# Fitting a nanobody to an AraC effector-binding domain

How can a binder grip a surface where exposed strands and loops mix acidic side chains with greasy and aromatic ones? Any polar group it buries gives up water and needs a new partner, while nonpolar groups need a close fit. The target here is an AraC effector-binding domain-containing protein from Macrococcus, and the binder is a 126-residue nanobody. All structures and outcomes come from comparing computer-predicted complexes, with nothing measured.

Target sequence: MRGGRIVNYHEVSVEAITLVGECVHYETASEARRSIQSYWQDFKARGKAEALESYRNQQIDGFVGVLIPKPNDRLDYMIAVSSDQDPVEFETRKLPAGRYLIFEAEGPLPFKLREVMDAIHHDFLPKSSYNLREAPIMEHYPSGDTQSADYLSEIWIPVE

Starting nanobody: QVQLQESGGGLVAAGGSLRLSCAASGNISRLAVVGWYRQAPGKERELVASITRSGITKYADSVKGRFTISRDNAKNTVYLAMASLKPEDTAVYYCAAIDLKKNVENVNNPEAYDYWGQGTQVTVSS

Numbering runs sequentially along each chain, without an antibody scheme. Swaps are always in the nanobody, whose binding loops are CDR1, CDR2 and CDR3. Each variant is built on and compared with the template, the best design so far.

## Variant 1

What do p.Asn103Leu and p.Val104Ser do to CDR3? Asn103 hydrogen-bonds to the backbone of target Val7 and Tyr9, while Val104 pairs backbones with target Tyr9 and Glu11 and rests on His10.

The modelled interaction gets weaker, and the nanobody has no dependable placement. Leucine cannot form side-chain hydrogen bonds and serine offers less packing surface, so either could be responsible.

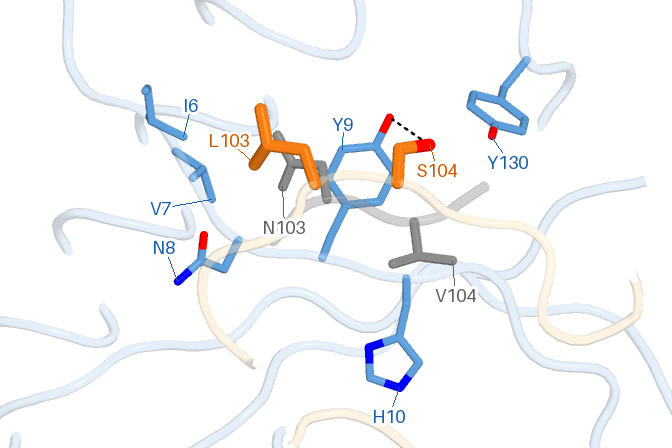
Swaps p.Asn103Leu and p.Val104Ser near target Asn8, Tyr9 and His10, with old side chains gray, new ones orange and target residues blue. Here and below, any dashes link polar atoms that lie close in one sampled model; the text goes by what most predictions agree on, which may be fewer bonds.

## Variant 2

How do p.Lys101Ser and p.Glu105His fare in the same loop? The backbone of Lys101 bonds to target Asn8, and Glu105 lies against target Tyr9 and hydrogen-bonds to it.

This variant is expected to be a weaker binder. Its position on the target is uncertain, so contacts cannot explain the loss.

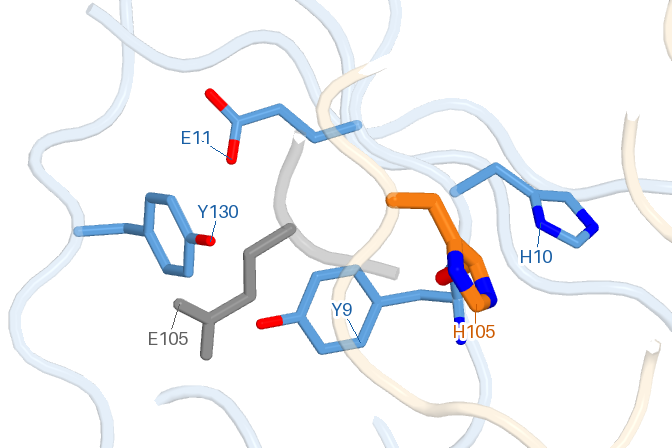
Swap p.Glu105His beside target Tyr9, Glu11 and Tyr130.

## Variant 3

What follows from p.Val33Gly in CDR1 with p.Arg53Val in CDR2? Val33 grazes target His10. Arg53 forms salt bridges with target Glu104 and Glu154, and both touches Leu152 and bonds to its backbone.

By the model, the variant is less likely to bind, and no clear complex emerges. Removing the positive charge between two carboxylates is a plausible cause, though glycine may also loosen CDR1.

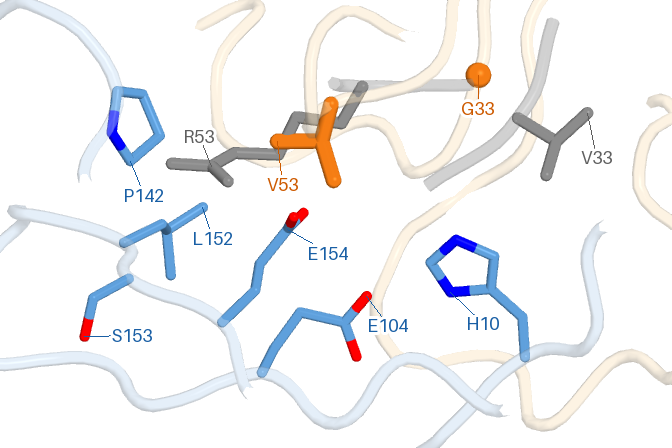
Swaps p.Arg53Val and p.Val33Gly with target His10, Glu104, Leu152 and Glu154.

## Variant 4

Where do p.Val33Thr and p.Glu105Leu lead? Val33 has only marginal contact with target His10, while Glu105 hydrogen-bonds to target Tyr9.

The modelled interaction weakens, leaving the binding geometry unresolved. Leucine may be too nonpolar for this spot, but its effect cannot be separated from threonine's.

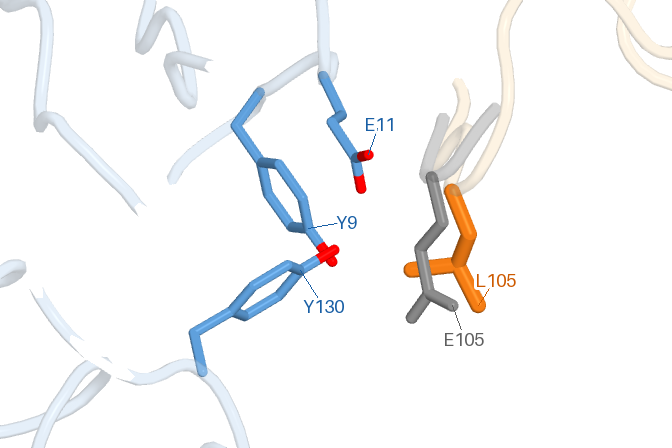
Swap p.Glu105Leu, laid onto the template's pose, near target Tyr9, Glu11 and Tyr130.

## Variant 5

What happens with p.Ser29Arg in CDR1 and p.Asn103Gln in CDR3? Ser29 just reaches target Leu152, and Asn103 bonds to the backbone of target Val7 and Tyr9.

A weaker binder is expected, with no trustworthy docking. Glutamine keeps the amide but holds it one carbon farther out, perhaps overshooting its partners. The bulky arginine could also interfere.

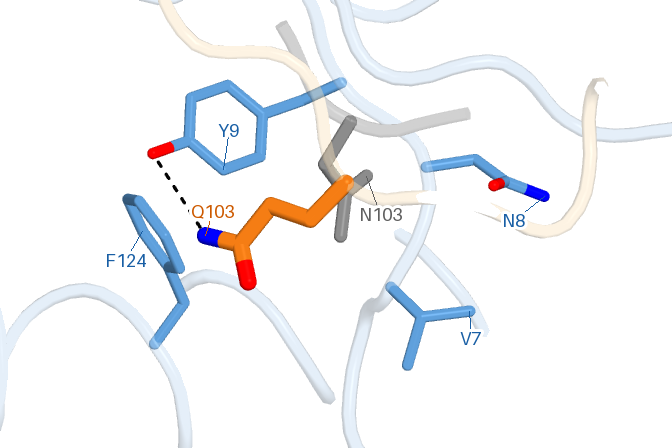
Swap p.Asn103Gln beside target Val7, Asn8 and Tyr9.

## Variant 6

How does CDR3 respond to p.Asn103Thr and p.Glu105Lys? Both original residues lie against target Tyr9, with Asn103 bonding to its backbone and Val7's, and Glu105 also bonding to Tyr9.

The modelled interaction gets stronger, and this variant becomes the template. Thr103 hydrogen-bonds to target Asn8 and the Tyr9 backbone. Lys105 still touches Tyr9 without a hydrogen bond, and the backbone of nanobody Lys102 gains one to target His10. A short polar side chain probably suits this strand edge, and lysine may suit nearby target Glu11, although no salt bridge appears. Neither swap is tested alone.

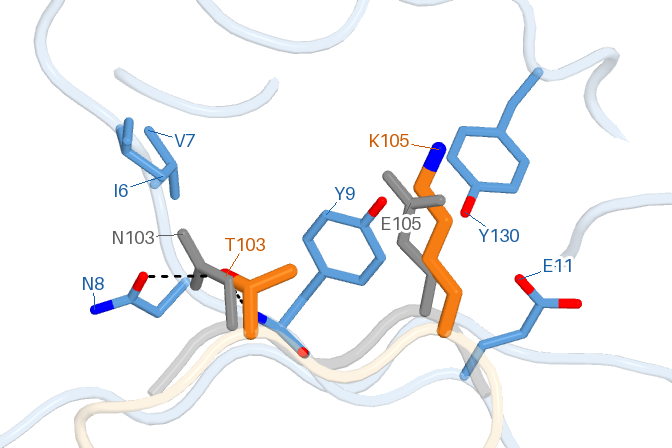
Swaps p.Asn103Thr and p.Glu105Lys with target Asn8, Tyr9 and Glu11.

## Variant 7

What comes of p.Ser29Leu with p.Val104His? Ser29 skims target Leu152, whereas Val104 pairs with the backbone of target Tyr9 and Glu11 and touches His10.

The variant is far less likely to bind, by the model, and finds no convincing position. Valine's branched shape favors an extended strand, which may explain why both serine and histidine appear in losing pairs.

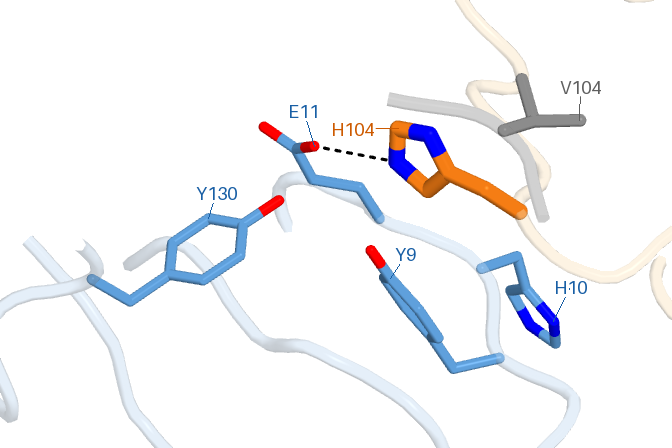
Swap p.Val104His near target Tyr9, His10 and Glu11.

## Variant 8

What is the effect of p.Thr103Gln and p.Lys105Glu? Thr103 bonds to target Asn8 and the Tyr9 backbone, and Lys105 leans on Tyr9.

The modelled interaction gets much weaker, and the pose is unreliable. Glutamine may again be too long. The starting design docks with Glu105, so its return seems unlikely to be the whole explanation.

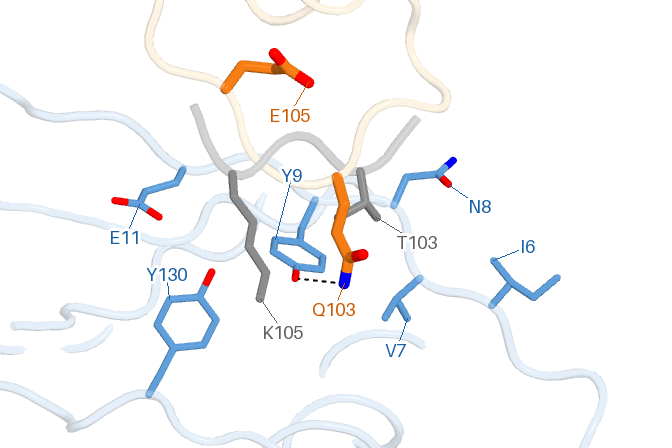
Swaps p.Thr103Gln and p.Lys105Glu beside target Asn8, Tyr9 and Glu11.

## Variant 9

How do p.Gly55Asp in CDR2 and p.Lys102His in CDR3 play out? Gly55 brushes target Gln59, and Lys102 bonds through its backbone to target His10.

The expectation is a much weaker binder, without a settled complex. These sparse contacts do not explain it, though replacing glycine may strain the loop, and both swaps shift charge unfavorably for an acidic site.

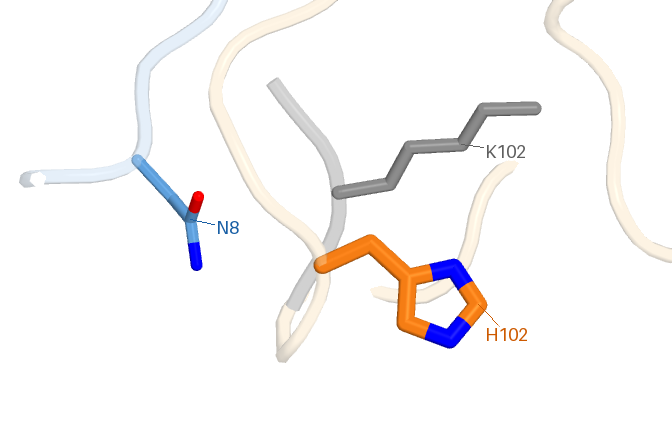
Swap p.Lys102His, laid onto the template's pose, near target Asn8.

## Variant 10

What do p.Ser54Glu and p.Ile56Val mean for CDR2? Ser54 hydrogen-bonds to target Glu154 and touches Trp156, while Ile56 sits against target Val14 and Trp156.

Binding becomes far less likely in the model, which cannot place the nanobody with confidence. Glutamate would probably repel target Glu154, and valine may cover less of the hydrophobic patch.

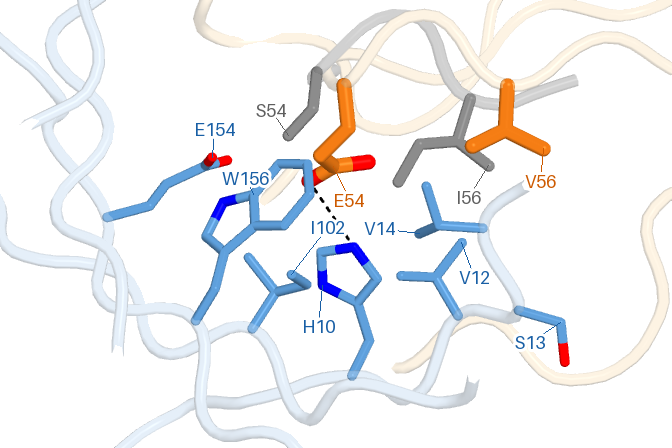
Swaps p.Ser54Glu and p.Ile56Val with target Val14, Glu154 and Trp156.

## Variant 11

What results from p.Thr52Gln in CDR2 and p.Thr103Val in CDR3? Thr52 has a glancing contact with target Val12, and Thr103 bonds to target Asn8 and Tyr9.

The modelled interaction weakens sharply, and the arrangement is uncertain. Valine has threonine's shape without its hydroxyl, hinting that hydrogen bonding matters at 103. A polar glutamine beside target Val12 could equally be at fault.

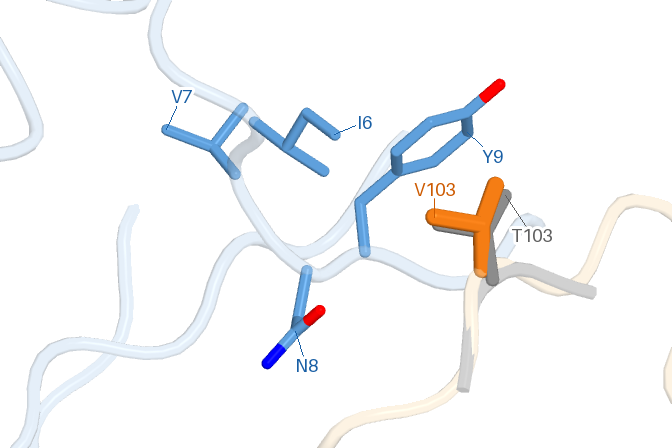
Swap p.Thr103Val beside target Val7, Asn8 and Tyr9.

## Variant 12

How does the pair p.Ile56Met and p.Thr103Leu behave? Ile56 contacts target Val14 and Trp156, and Thr103 makes its two hydrogen bonds to target Asn8 and Tyr9.

This is expected to be a far weaker binder, with no credible pose. Position 103 again loses its polar group, and flexible methionine may fit less snugly than isoleucine.

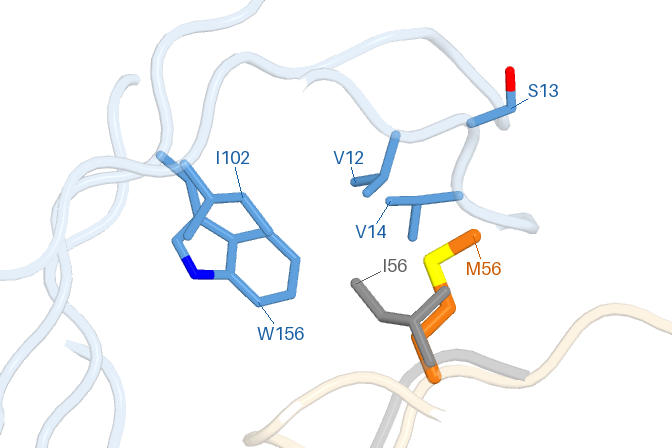
Swap p.Ile56Met, laid onto the template's pose, near target Val12, Val14 and Trp156.

## Variant 13

What changes with p.Arg53Phe and p.Ile56Val? Arg53 bridges target Glu104 and Glu154 and contacts Leu152, while Ile56 covers target Val14 and Trp156.

By the model, binding is less likely, and the docking is doubtful. Phenylalanine could cover leucine but, like valine at 53, cannot balance the acids. The shorter side chain at 56 may add to the loss.

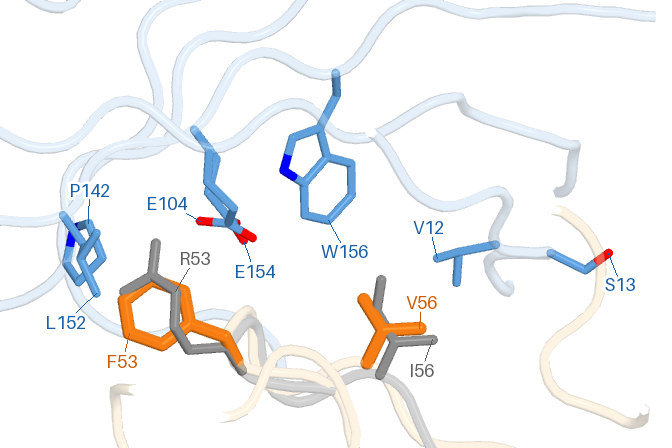
Swaps p.Arg53Phe and p.Ile56Val with target Glu104, Leu152, Glu154 and Trp156.

## Variant 14

Where do p.Leu100Ile and p.Lys101Tyr take CDR3? Leu100 rests against target Glu104 and Leu152, and Lys101 bonds through its backbone to target Asn8.

A stronger binder is expected, so both swaps enter the template. Ile100 keeps the same neighbors. Tyr101 retains the backbone bond and adds a hydrogen bond to target Glu106, while nanobody Arg30 gains one to the backbone of target Asp150. Tyrosine's reach to the carboxylate plausibly helps, although isoleucine may contribute too.

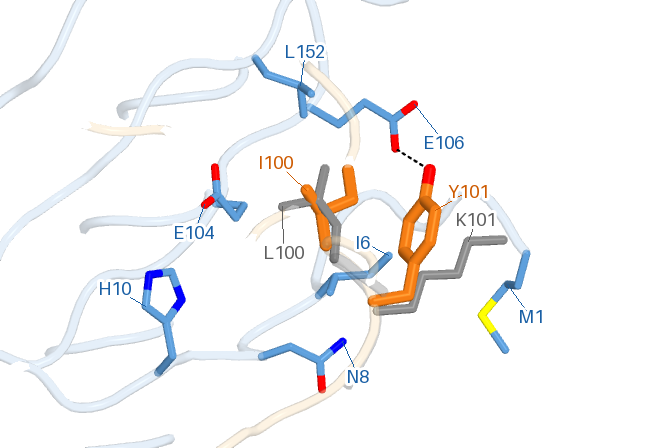
Swaps p.Leu100Ile and p.Lys101Tyr with target Asn8, Glu104, Glu106 and Leu152.

## Variant 15

What about p.Ile100Tyr with p.Tyr101Phe? Ile100 touches target Glu104 and Leu152, and Tyr101 bonds to target Asn8 and Glu106.

The modelled interaction gets weaker. Phe101 keeps only the backbone bond to Asn8. Tyr100 retains isoleucine's contacts and takes over bonding to Glu106, and nanobody Val107 now meets target His10 and Val12. These contacts do not account for the decline, though the hydroxyl may be better placed at 101, or the ring too bulky at 100.

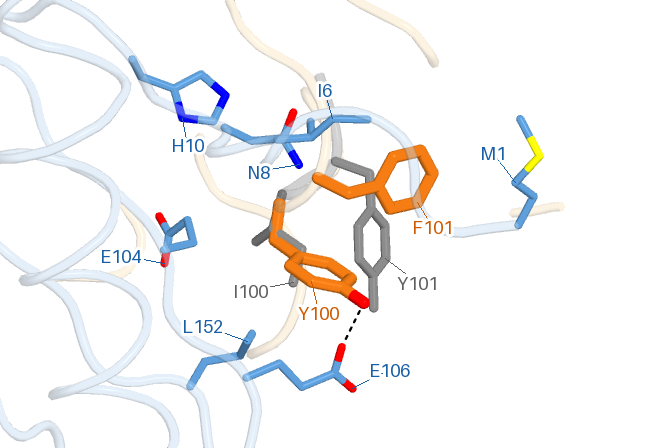
Swaps p.Ile100Tyr and p.Tyr101Phe with target Asn8, Glu104, Glu106 and Leu152.

## Variant 16

How does CDR2 take p.Thr52Ile and p.Ser54Ala? Thr52 hardly reaches target Val12. Ser54 touches target His140 and Trp156 and hydrogen-bonds to Glu154.

The modelled interaction gets much stronger, giving a new template. Ile52 nestles against target Val12 and Trp156. Ala54 gives up the His140 and Glu154 contacts, stays on Trp156 and pairs backbones with target Asp61. Nanobody Ile56 gains a backbone bond with target Gln59 and contacts with Gln59 and Ile60. Together, the swaps seem to fill the hydrophobic patch and seat CDR2 against the neighboring target loop.

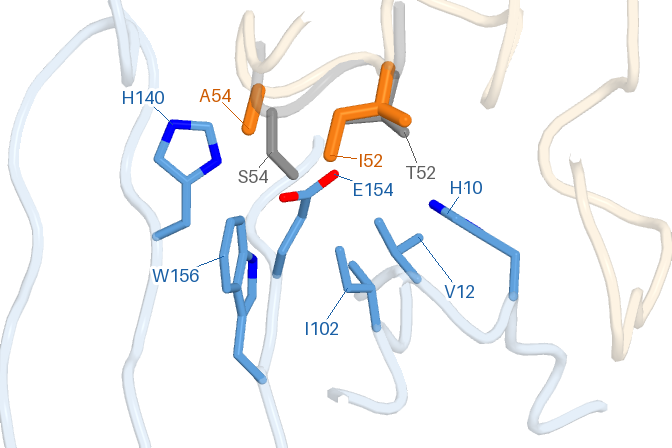
Swaps p.Thr52Ile and p.Ser54Ala with target Val12, His140, Glu154 and Trp156.

## Variant 17

What do p.Ile52Val and p.Lys105Phe bring? Ile52 lies against target Val12 and Trp156, while Lys105 now only skirts target Tyr9, Glu11 and Tyr130.

The variant is much less likely to bind, by the model, and has no well-defined position. Valine may leave a gap in the patch, or phenylalanine may be unsuited to the partly polar surroundings of 105.

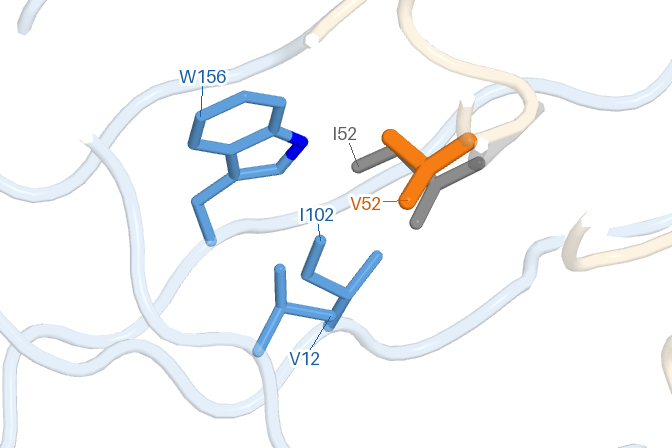
Swap p.Ile52Val beside target Val12, Ile102 and Trp156.

## What this target wants from a binder

The best design is variant 16, which carries p.Thr52Ile, p.Ser54Ala, p.Leu100Ile, p.Lys101Tyr, p.Asn103Thr and p.Glu105Lys. It is expected to be a far stronger binder than the start, and its interface is predicted with confidence.

Final nanobody: QVQLQESGGGLVAAGGSLRLSCAASGNISRLAVVGWYRQAPGKERELVASIIRAGITKYADSVKGRFTISRDNAKNTVYLAMASLKPEDTAVYYCAAIDIYKTVKNVNNPEAYDYWGQGTQVTVSS

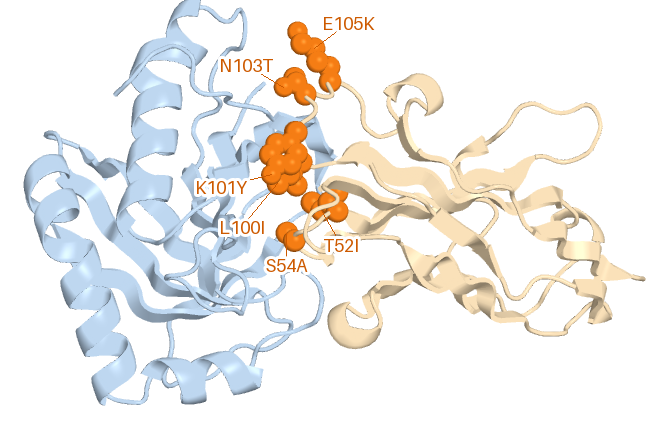
The whole final complex, with the target pale blue, the binder pale orange and side chains that differ from the start as orange spheres.

Because the swaps come in pairs, preferences at single positions remain inferences. Along target Asn8 to Glu11, the predictions favor a CDR3 that pairs backbones through Val104, with a short hydrogen-bonding side chain at 103, best seen with Thr103 alongside Lys105.

At the target's acids, they favor positive charges and hydrogen-bond donors: nanobody Arg53 for Glu104 and Glu154, and Arg30 and Tyr101 for Glu106. Nanobody Ile100 adds compact packing on target Leu152. Over target Val12, Val14 and Trp156, they favor isoleucines at 52 and 56 around a small Ala54, with the CDR2 backbone bonding to target Gln59 and Asp61.

The predictions discourage nonpolar or longer side chains at 103, replacing Val104 or Arg53, acids at 54 or 55, and shortening the isoleucines at 52 and 56.